Researcher: The target is a bacterial HicA family toxin from a type II toxin-antitoxin system, and the binder is a nanobody.

Target sequence: MRKVEINRDKTYSSSELIKILEADGWQIHKVEGSHHQFKHPTKKGKVTVKHPDKNVPLPTTRAIWKQAGLL

Starting design: ELQLVESGGGLVQAGGSLTVSCAASGSGVHIFNEGWSRQAPGKERELVAEIGLLDTTNYADTVKGRFTISRDNAKNTLYLQMNSLKPEDTAMYYCAALALYEGEKEVKRYWGQGTQVTVSG

This is the structural model for those sequences.
């Protein structure tokens, strides 16, 4: 797994979120419309990202980080 | 159905270079991620390099700076350029893709049959 860094006070685009998730080892698992669901080989749970989305609001960004175990 | 066929493996001297290729064929499918894994005798298969769904590349630490993954979308072919090869790079190299067929929701992993790379000397 690659080391990843996030800024908990920054909003991110969905593209930025996906790049960080993939660097942390999350892999695309399901796609339903715009909803892209990721799973990790060694972490429990799933992370869902609406993509494309130019600016993911801060509460949603933080929820994604928590789901990914990065907060 | 998506098929992945590796080629370009062979015997090469230590310090040498080799390019392996993976030709993808199939219709009605979208490829998200693709990459190379390798398995040496008596070892587990390990990820070597990958291209993510937004074209970011990731490399295993053991090959970083020596190997380069690339894709030619017009030819539907994935490449791995391997430079400064070492005997410990000897392995079966497998192409893999995460892909989704039209009308389906679940992304699935597809593997090729592998191509042997042997580094002597």
């Amino acid at each position: 797994m690659r080391k990843v860094e996030i800024n908990r006070d920054k909003t991110y685009s969905s593209s930025e979120l996906i790049k960080i998730l993939e660097a942390d080892g999350w892999q695309i698992h399901k796609v339903e419309g715009s909803h892209h669901q990721f799973k990790h080989p060694t972490k429990k749970g799933k992370v869902t990202v609406k993509h494309p989305d130019k600016n993911v609001p801060l509460p949603t960004t933080r929820a994604i980080w928590k789901q990914a175990g990065l907060l | 159905e998506l098929q992945l066929v590796e080629s370009g493996g062979g015997l090469v001297q230590a310090g040498g270079s080799l390019t392996v290729s993976c030709a993808a064929s199939g219709s009605g499918v979208h490829i998200f991620n693709e990459g190379w894994s390798r398995q040496a005798p008596g070892k587990e298969r390990e990820l070597v390099a990958e291209i993510g769904l937004l074209d970011t590349t990731n490399y295993a630490d053991t090959v970083k700076g020596r190997f380069t993954i690339s894709r030619d979308n017009a030819k539907n072919t994935l490449y791995l350029q391997m430079n400064s090869l070492k005997p410990e790079d000897t392995a079966m190299y497998y192409c893999a893709a995460l892909a989704l067929y039209e009308g389906e929701k679940e992304v699935k992993r597809y593997w090729g049959q592998g191509t042997q790379v042997t580094v002597s000397g």

How does the nanobody sit on the toxin?

Modeller: Every structure and binding outcome here is computed rather than measured. Numbering runs sequentially along each chain, not by an antibody scheme.

CDR3 lies along a target strand. Binder V107 and K105 form backbone-to-backbone hydrogen bonds with target H29 and V31, respectively. V107 also rests against target I28 and H29, and K105 makes a salt bridge to target E32. Nearby, binder L98, L100 and E106 touch target I28, V31 and H29, in that order, and binder R109 hydrogen-bonds to target Q27.

In CDR2, L53 meets target I18 and F38, with a backbone hydrogen bond to target E22, while L54 lies on the target's helical S15, I18 and K19. From CDR1, F32 covers target I28 and V31, and N33 hydrogen-bonds to target E22.

Researcher: Taking that as the parent sequence, tell me if V107M compromises binding.

Modeller: Yes, predicted binding is severely compromised. Valine fits against target I28 and H29 while pairing with the H29 backbone, but methionine cannot be placed reliably. A short, beta-branched residue favors strand geometry, which a long, flexible one may support less well. V107 stays.

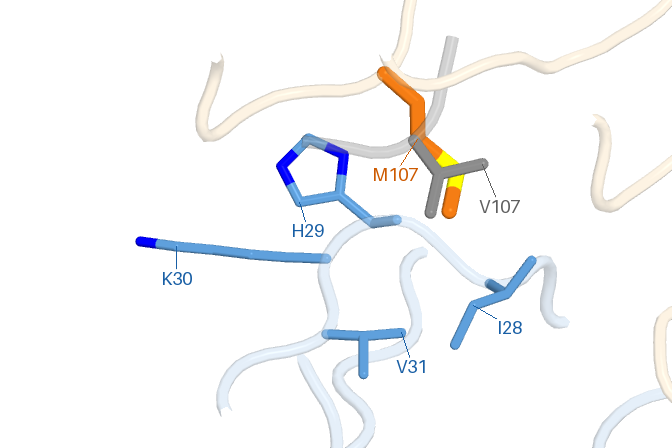
V107M beside target I28, H29, K30 and V31, with the old side chain gray, the new one orange and target residues blue. Each close-up shows one of several predicted models, with close polar atoms joined by dashes; the description keeps to bonds found in a majority of the models.

Researcher: Could N33Y boost affinity for the target?

Modeller: No, it is predicted to reduce binding. Asparagine hydrogen-bonds to target E22, whereas the tyrosine's position is uncertain. The ring may be too bulky for this polar spot in CDR1, though that is an inference. The mutation is dropped.

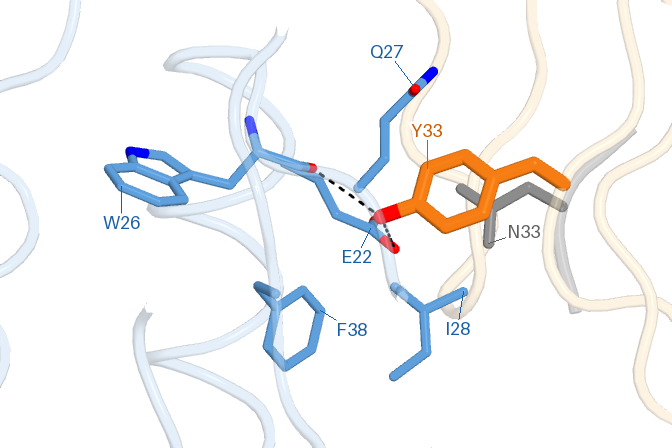
N33Y with target E22, W26, Q27, I28 and F38.

Researcher: Evaluate N33M against the parent sequence.

Modeller: It is expected to underperform by a wide margin. Methionine has no amide to reproduce the hydrogen bond to target E22, and this candidate has no trustworthy bound arrangement. Together with tyrosine, it suggests that larger, less polar side chains fit poorly here, and N33 remains.

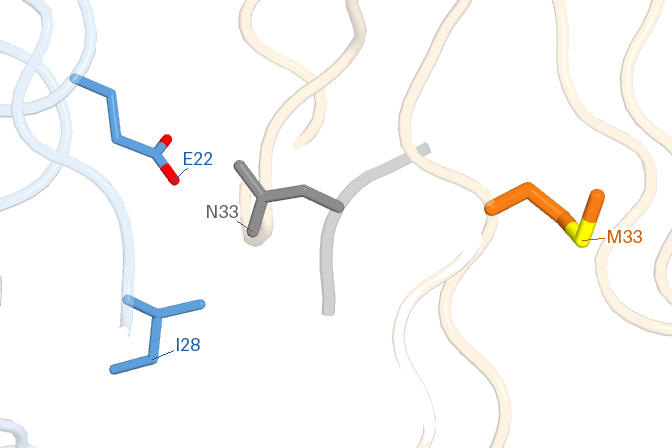
N33M laid onto the parent's pose, with target E22 and I28.

Researcher: Does E106T compromise binding?

Modeller: No, modelled binding is intact. The CDR3 glutamate leans on target H29, while the shorter threonine only grazes target H29 and K30, so that packing seems to contribute little. A candidate that merely ties is not carried forward.

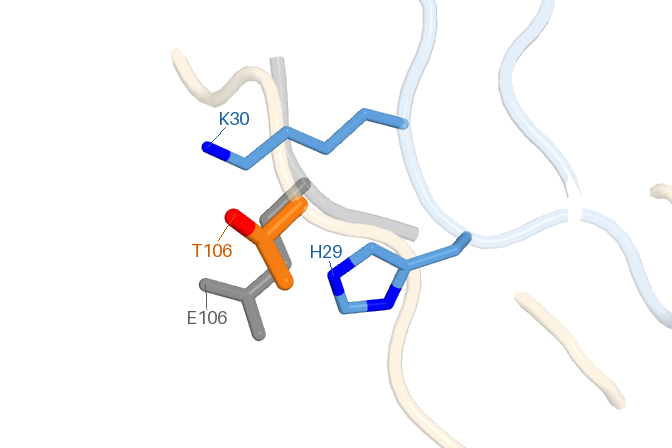
E106T beside target H29 and K30.

Researcher: Could G52N strengthen binding?

Modeller: No, predicted binding falls sharply. This CDR2 glycine just brushes target E22, and with asparagine the complex is too uncertain for its contacts to explain the loss. The parent sequence is unchanged.

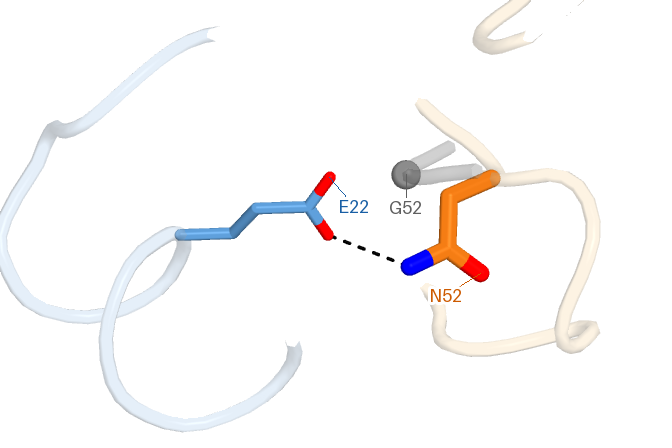
G52N next to target E22.

Researcher: How does V107D compare with the parent sequence?

Modeller: It is predicted to fare far worse. Valine's packing on target I28 and H29 gives way to an unresolved placement. Aspartate is a poor strand former and would bring a charge beside hydrophobic I28. Like methionine, it lacks valine's beta branch, which may be their shared problem. Valine is retained.

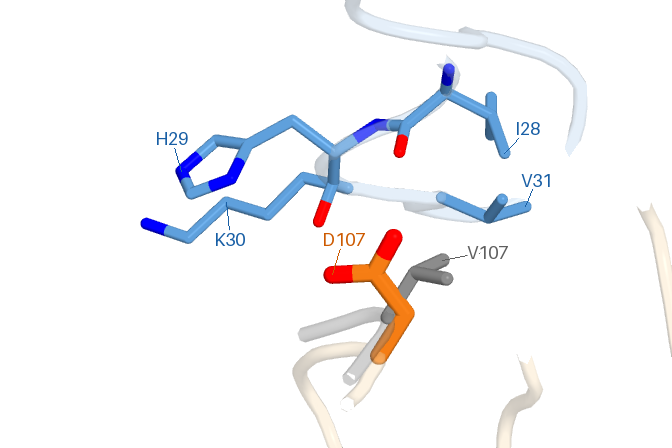
V107D laid onto the parent's pose, with target I28, H29, K30 and V31.

Researcher: Tell me if F32Y weakens binding.

Modeller: No, computed binding holds level. Either ring covers target I28 and V31, so the added hydroxyl appears to be tolerated. Elsewhere, binder L53 gains contact with target I28, while binder K64 comes near the similarly charged target R2. With no net gain, F32 stays.

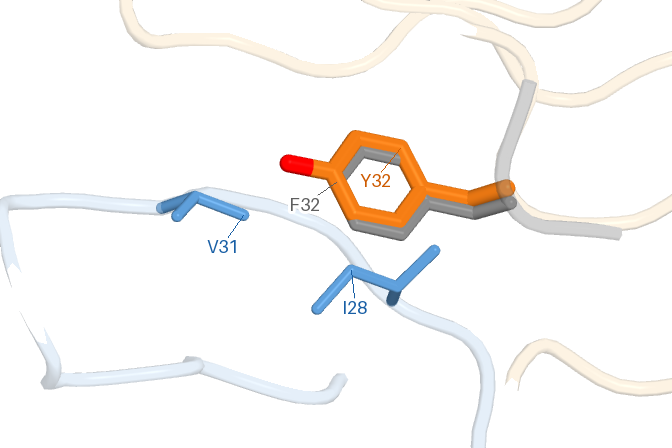
F32Y against target I28 and V31.

Researcher: Could K105Y raise affinity?

Modeller: No, it is expected to stay about the same. Tyrosine gives up lysine's salt bridge to target E32, but still lies against that residue and keeps the backbone hydrogen bond to target V31. Backbone pairing and packing probably matter more here than charge. The parent sequence keeps K105.

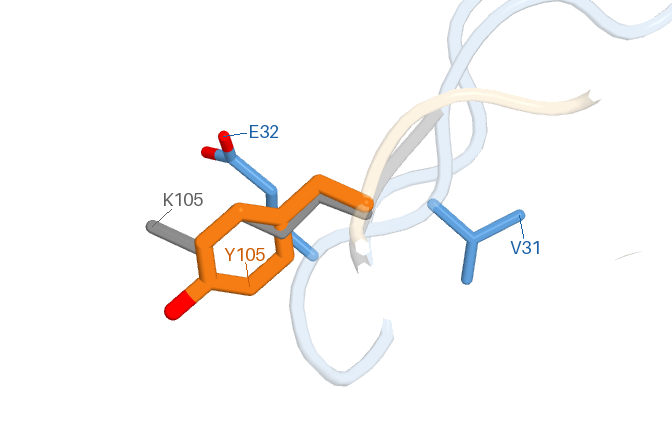
K105Y with target V31 and E32.

Researcher: Evaluate how G52A affects the binder.

Modeller: It matches the parent sequence in the prediction. Alanine's methyl turns a glancing touch on target E22 into real packing. Binder T56 now touches and hydrogen-bonds to E22, and binder L54 adds a backbone hydrogen bond to it. However, binder N33 loses its bond to E22, and binder L98 and E106 come away from target I28 and H29. These shifts may cancel out, and the mutation is not kept.

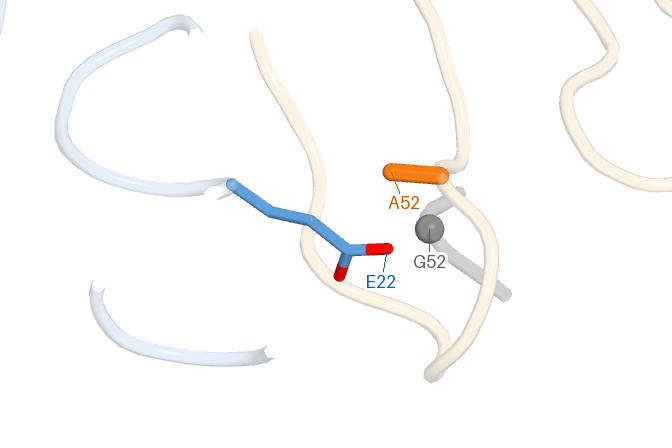
G52A beside target E22.

Researcher: Does N58E compromise binding?

Modeller: No, predicted binding is much the same. The CDR2 asparagine only skims target R2, E22 and A23, and glutamate only skims target M1, which suggests a peripheral position. Binder R109 also loses its hydrogen bond to target Q27 at no evident cost. N58 remains.

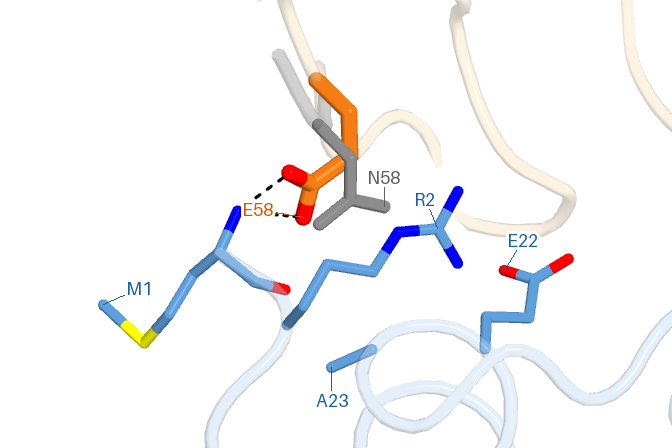
N58E with target M1, R2, E22 and A23.

Researcher: Could E106D boost binding?

Modeller: No, modelled binding stays level. The shorter acid trades packing on target H29 for a salt bridge to target K30. Surface salt bridges often yield little because water already solvates both charges well, and that may apply here. The candidate is set aside.

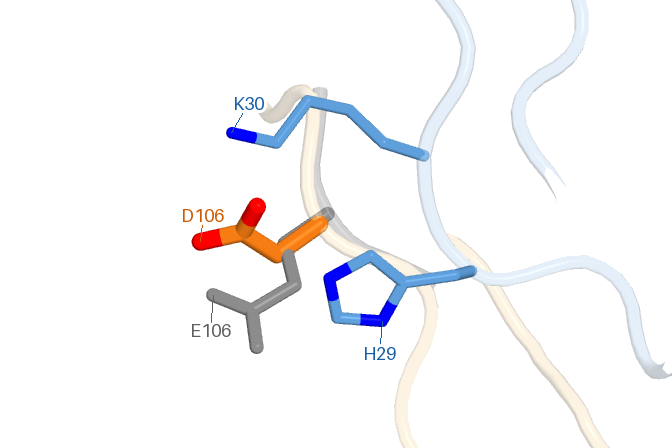
E106D near target H29 and K30.

Researcher: Evaluate L54M against the parent sequence.

Modeller: It is predicted to outperform it. Methionine keeps leucine's packing on target S15, I18 and K19 and adds a backbone hydrogen bond to target E22. Binder T56 also touches and hydrogen-bonds to E22, and binder E50 bonds to target Q27. Lost are the hydrogen bonds from binder N33 and R109 to target E22 and Q27, and binder E106's contact with target H29. The unbranched side chain may let CDR2 settle better against the helix. This candidate becomes the parent sequence.

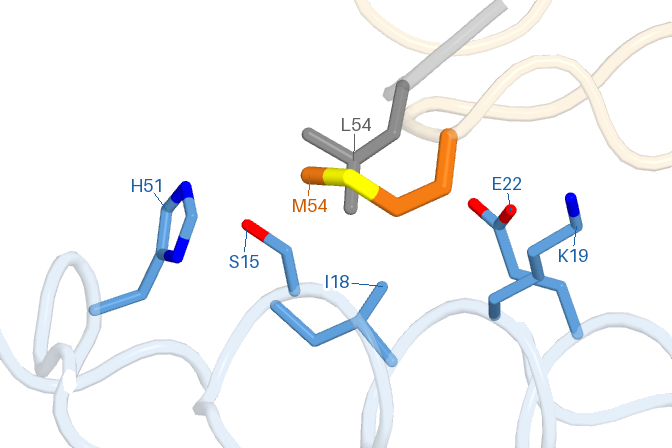
L54M among target S15, I18, K19, E22 and H51.

Researcher: Tell me if G52R compromises binding.

Modeller: It doesn't; it strengthens predicted binding. Where glycine hardly reaches target E22, arginine lies against it. Binder N33 regains its hydrogen bond to E22, binder L53 gains packing on target F38, and binder T56 leaves E22 for target K19. The bond between binder E50 and target Q27 goes. A positive side chain plausibly suits the acidic E22, although no salt bridge is modelled. R52 joins M54 in the parent sequence.

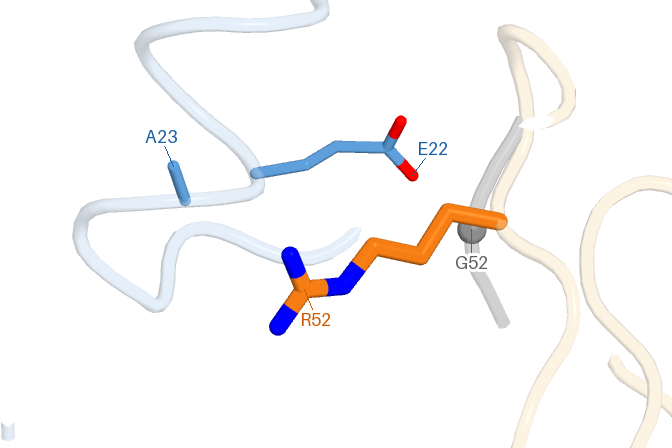
G52R beside target E22 and A23.

Researcher: Could L53W increase affinity?

Modeller: Yes, it is expected to boost binding. Tryptophan preserves leucine's contacts with target I18 and F38 and the backbone hydrogen bond to target E22, and extends to target H36 and H51. Its broad ring probably covers this aromatic patch more fully. That seems to outweigh binder F32 leaving target V31, binder M54 losing a contact with target H51, and binder N33 releasing E22. W53 is carried forward.

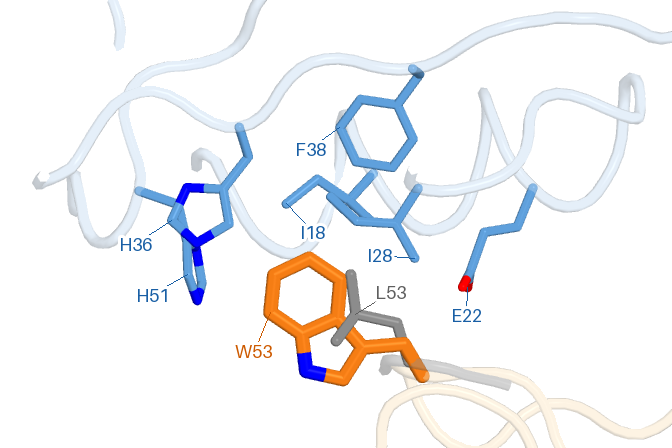
L53W among target I18, E22, I28, H36, F38 and H51.

Researcher: How does R52N compare with that parent sequence?

Modeller: It falls far below it in the prediction. Asparagine still touches target E22 and even hydrogen-bonds to it, and binder F32 recovers target V31. But binder W53 loses its backbone bond to E22 and its packing on target F38, while binder M54 loses target K19. The short amide may compete for E22 and unsettle the loop. Size alone is an unlikely cause, since asparagine fares badly in both backgrounds while alanine is tolerated and arginine helps. R52 stays.

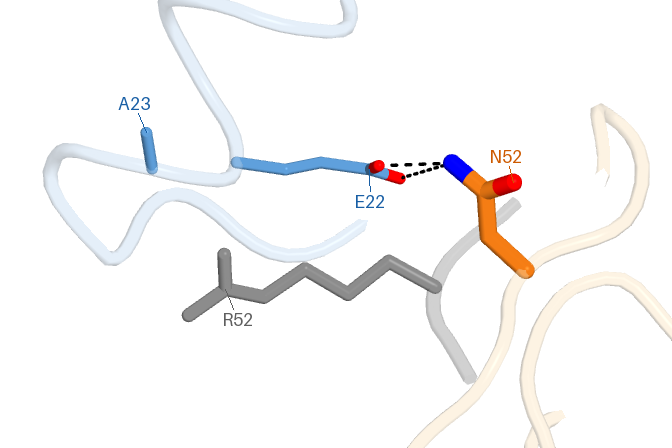
R52N beside target E22 and A23.

Researcher: Tell me if L100K weakens binding.

Modeller: No, computed binding is intact. Both side chains rest on target V31, with lysine's methylene groups presumably standing in for leucine at this CDR3 position. The parent sequence keeps L100.

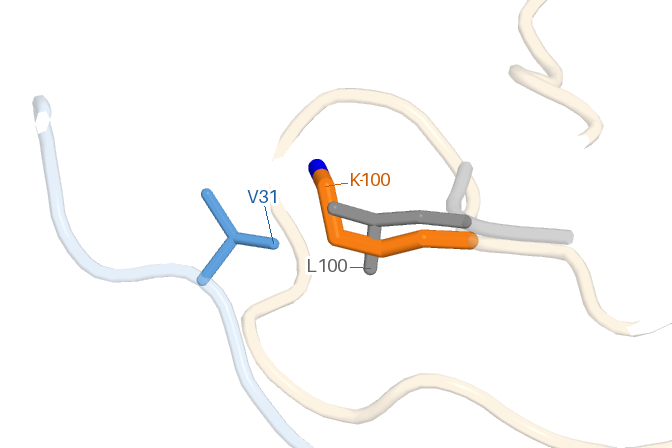
L100K against target V31.

Researcher: Which design comes out best overall?

Modeller: The one carrying G52R, L53W and L54M, all in CDR2. It is predicted to bind far better than the starting design, and its interface is modelled with confidence.

Final design: ELQLVESGGGLVQAGGSLTVSCAASGSGVHIFNEGWSRQAPGKERELVAEIRWMDTTNYADTVKGRFTISRDNAKNTLYLQMNSLKPEDTAMYYCAALALYEGEKEVKRYWGQGTQVTVSG

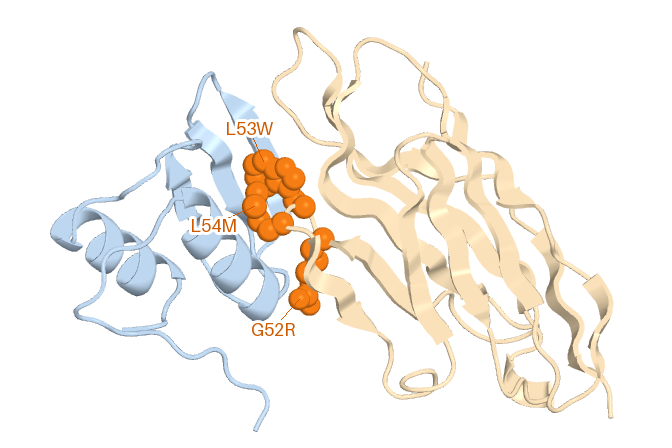
The final complex, with the target pale blue, the binder pale orange and the side chains changed by G52R, L53W and L54M as orange spheres.

Researcher: What does this target want from a binder?

Modeller: The predictions favor CDR2 packed against the target's helix and CDR3 paired with its strand. In CDR2, they favor arginine at 52 against target E22, a large aromatic at 53 across target I18, H36, F38 and H51, and a flexible hydrophobic residue at 54 along target S15, I18 and K19. The backbone at binder 53 and 54 hydrogen-bonds to target E22, and binder T56 adds packing on target K19.

In CDR3, they favor a compact, beta-branched valine at 107 against target I28 and H29, with backbone pairing from binder 107 and 105 to target H29 and V31. A ring at binder 32 also covers target I28, and phenylalanine and tyrosine fare alike there. Binder 58, 100, 105 and 106 accept the substitutions tried, and adding a salt bridge at 106 or removing one at 105 changes little.

The predictions argue against methionine or aspartate at binder 107, asparagine at 52, and tyrosine or methionine at 33, even though N33's own hydrogen bond appears dispensable. They also suggest judging any new contact by what its neighbors lose to make it.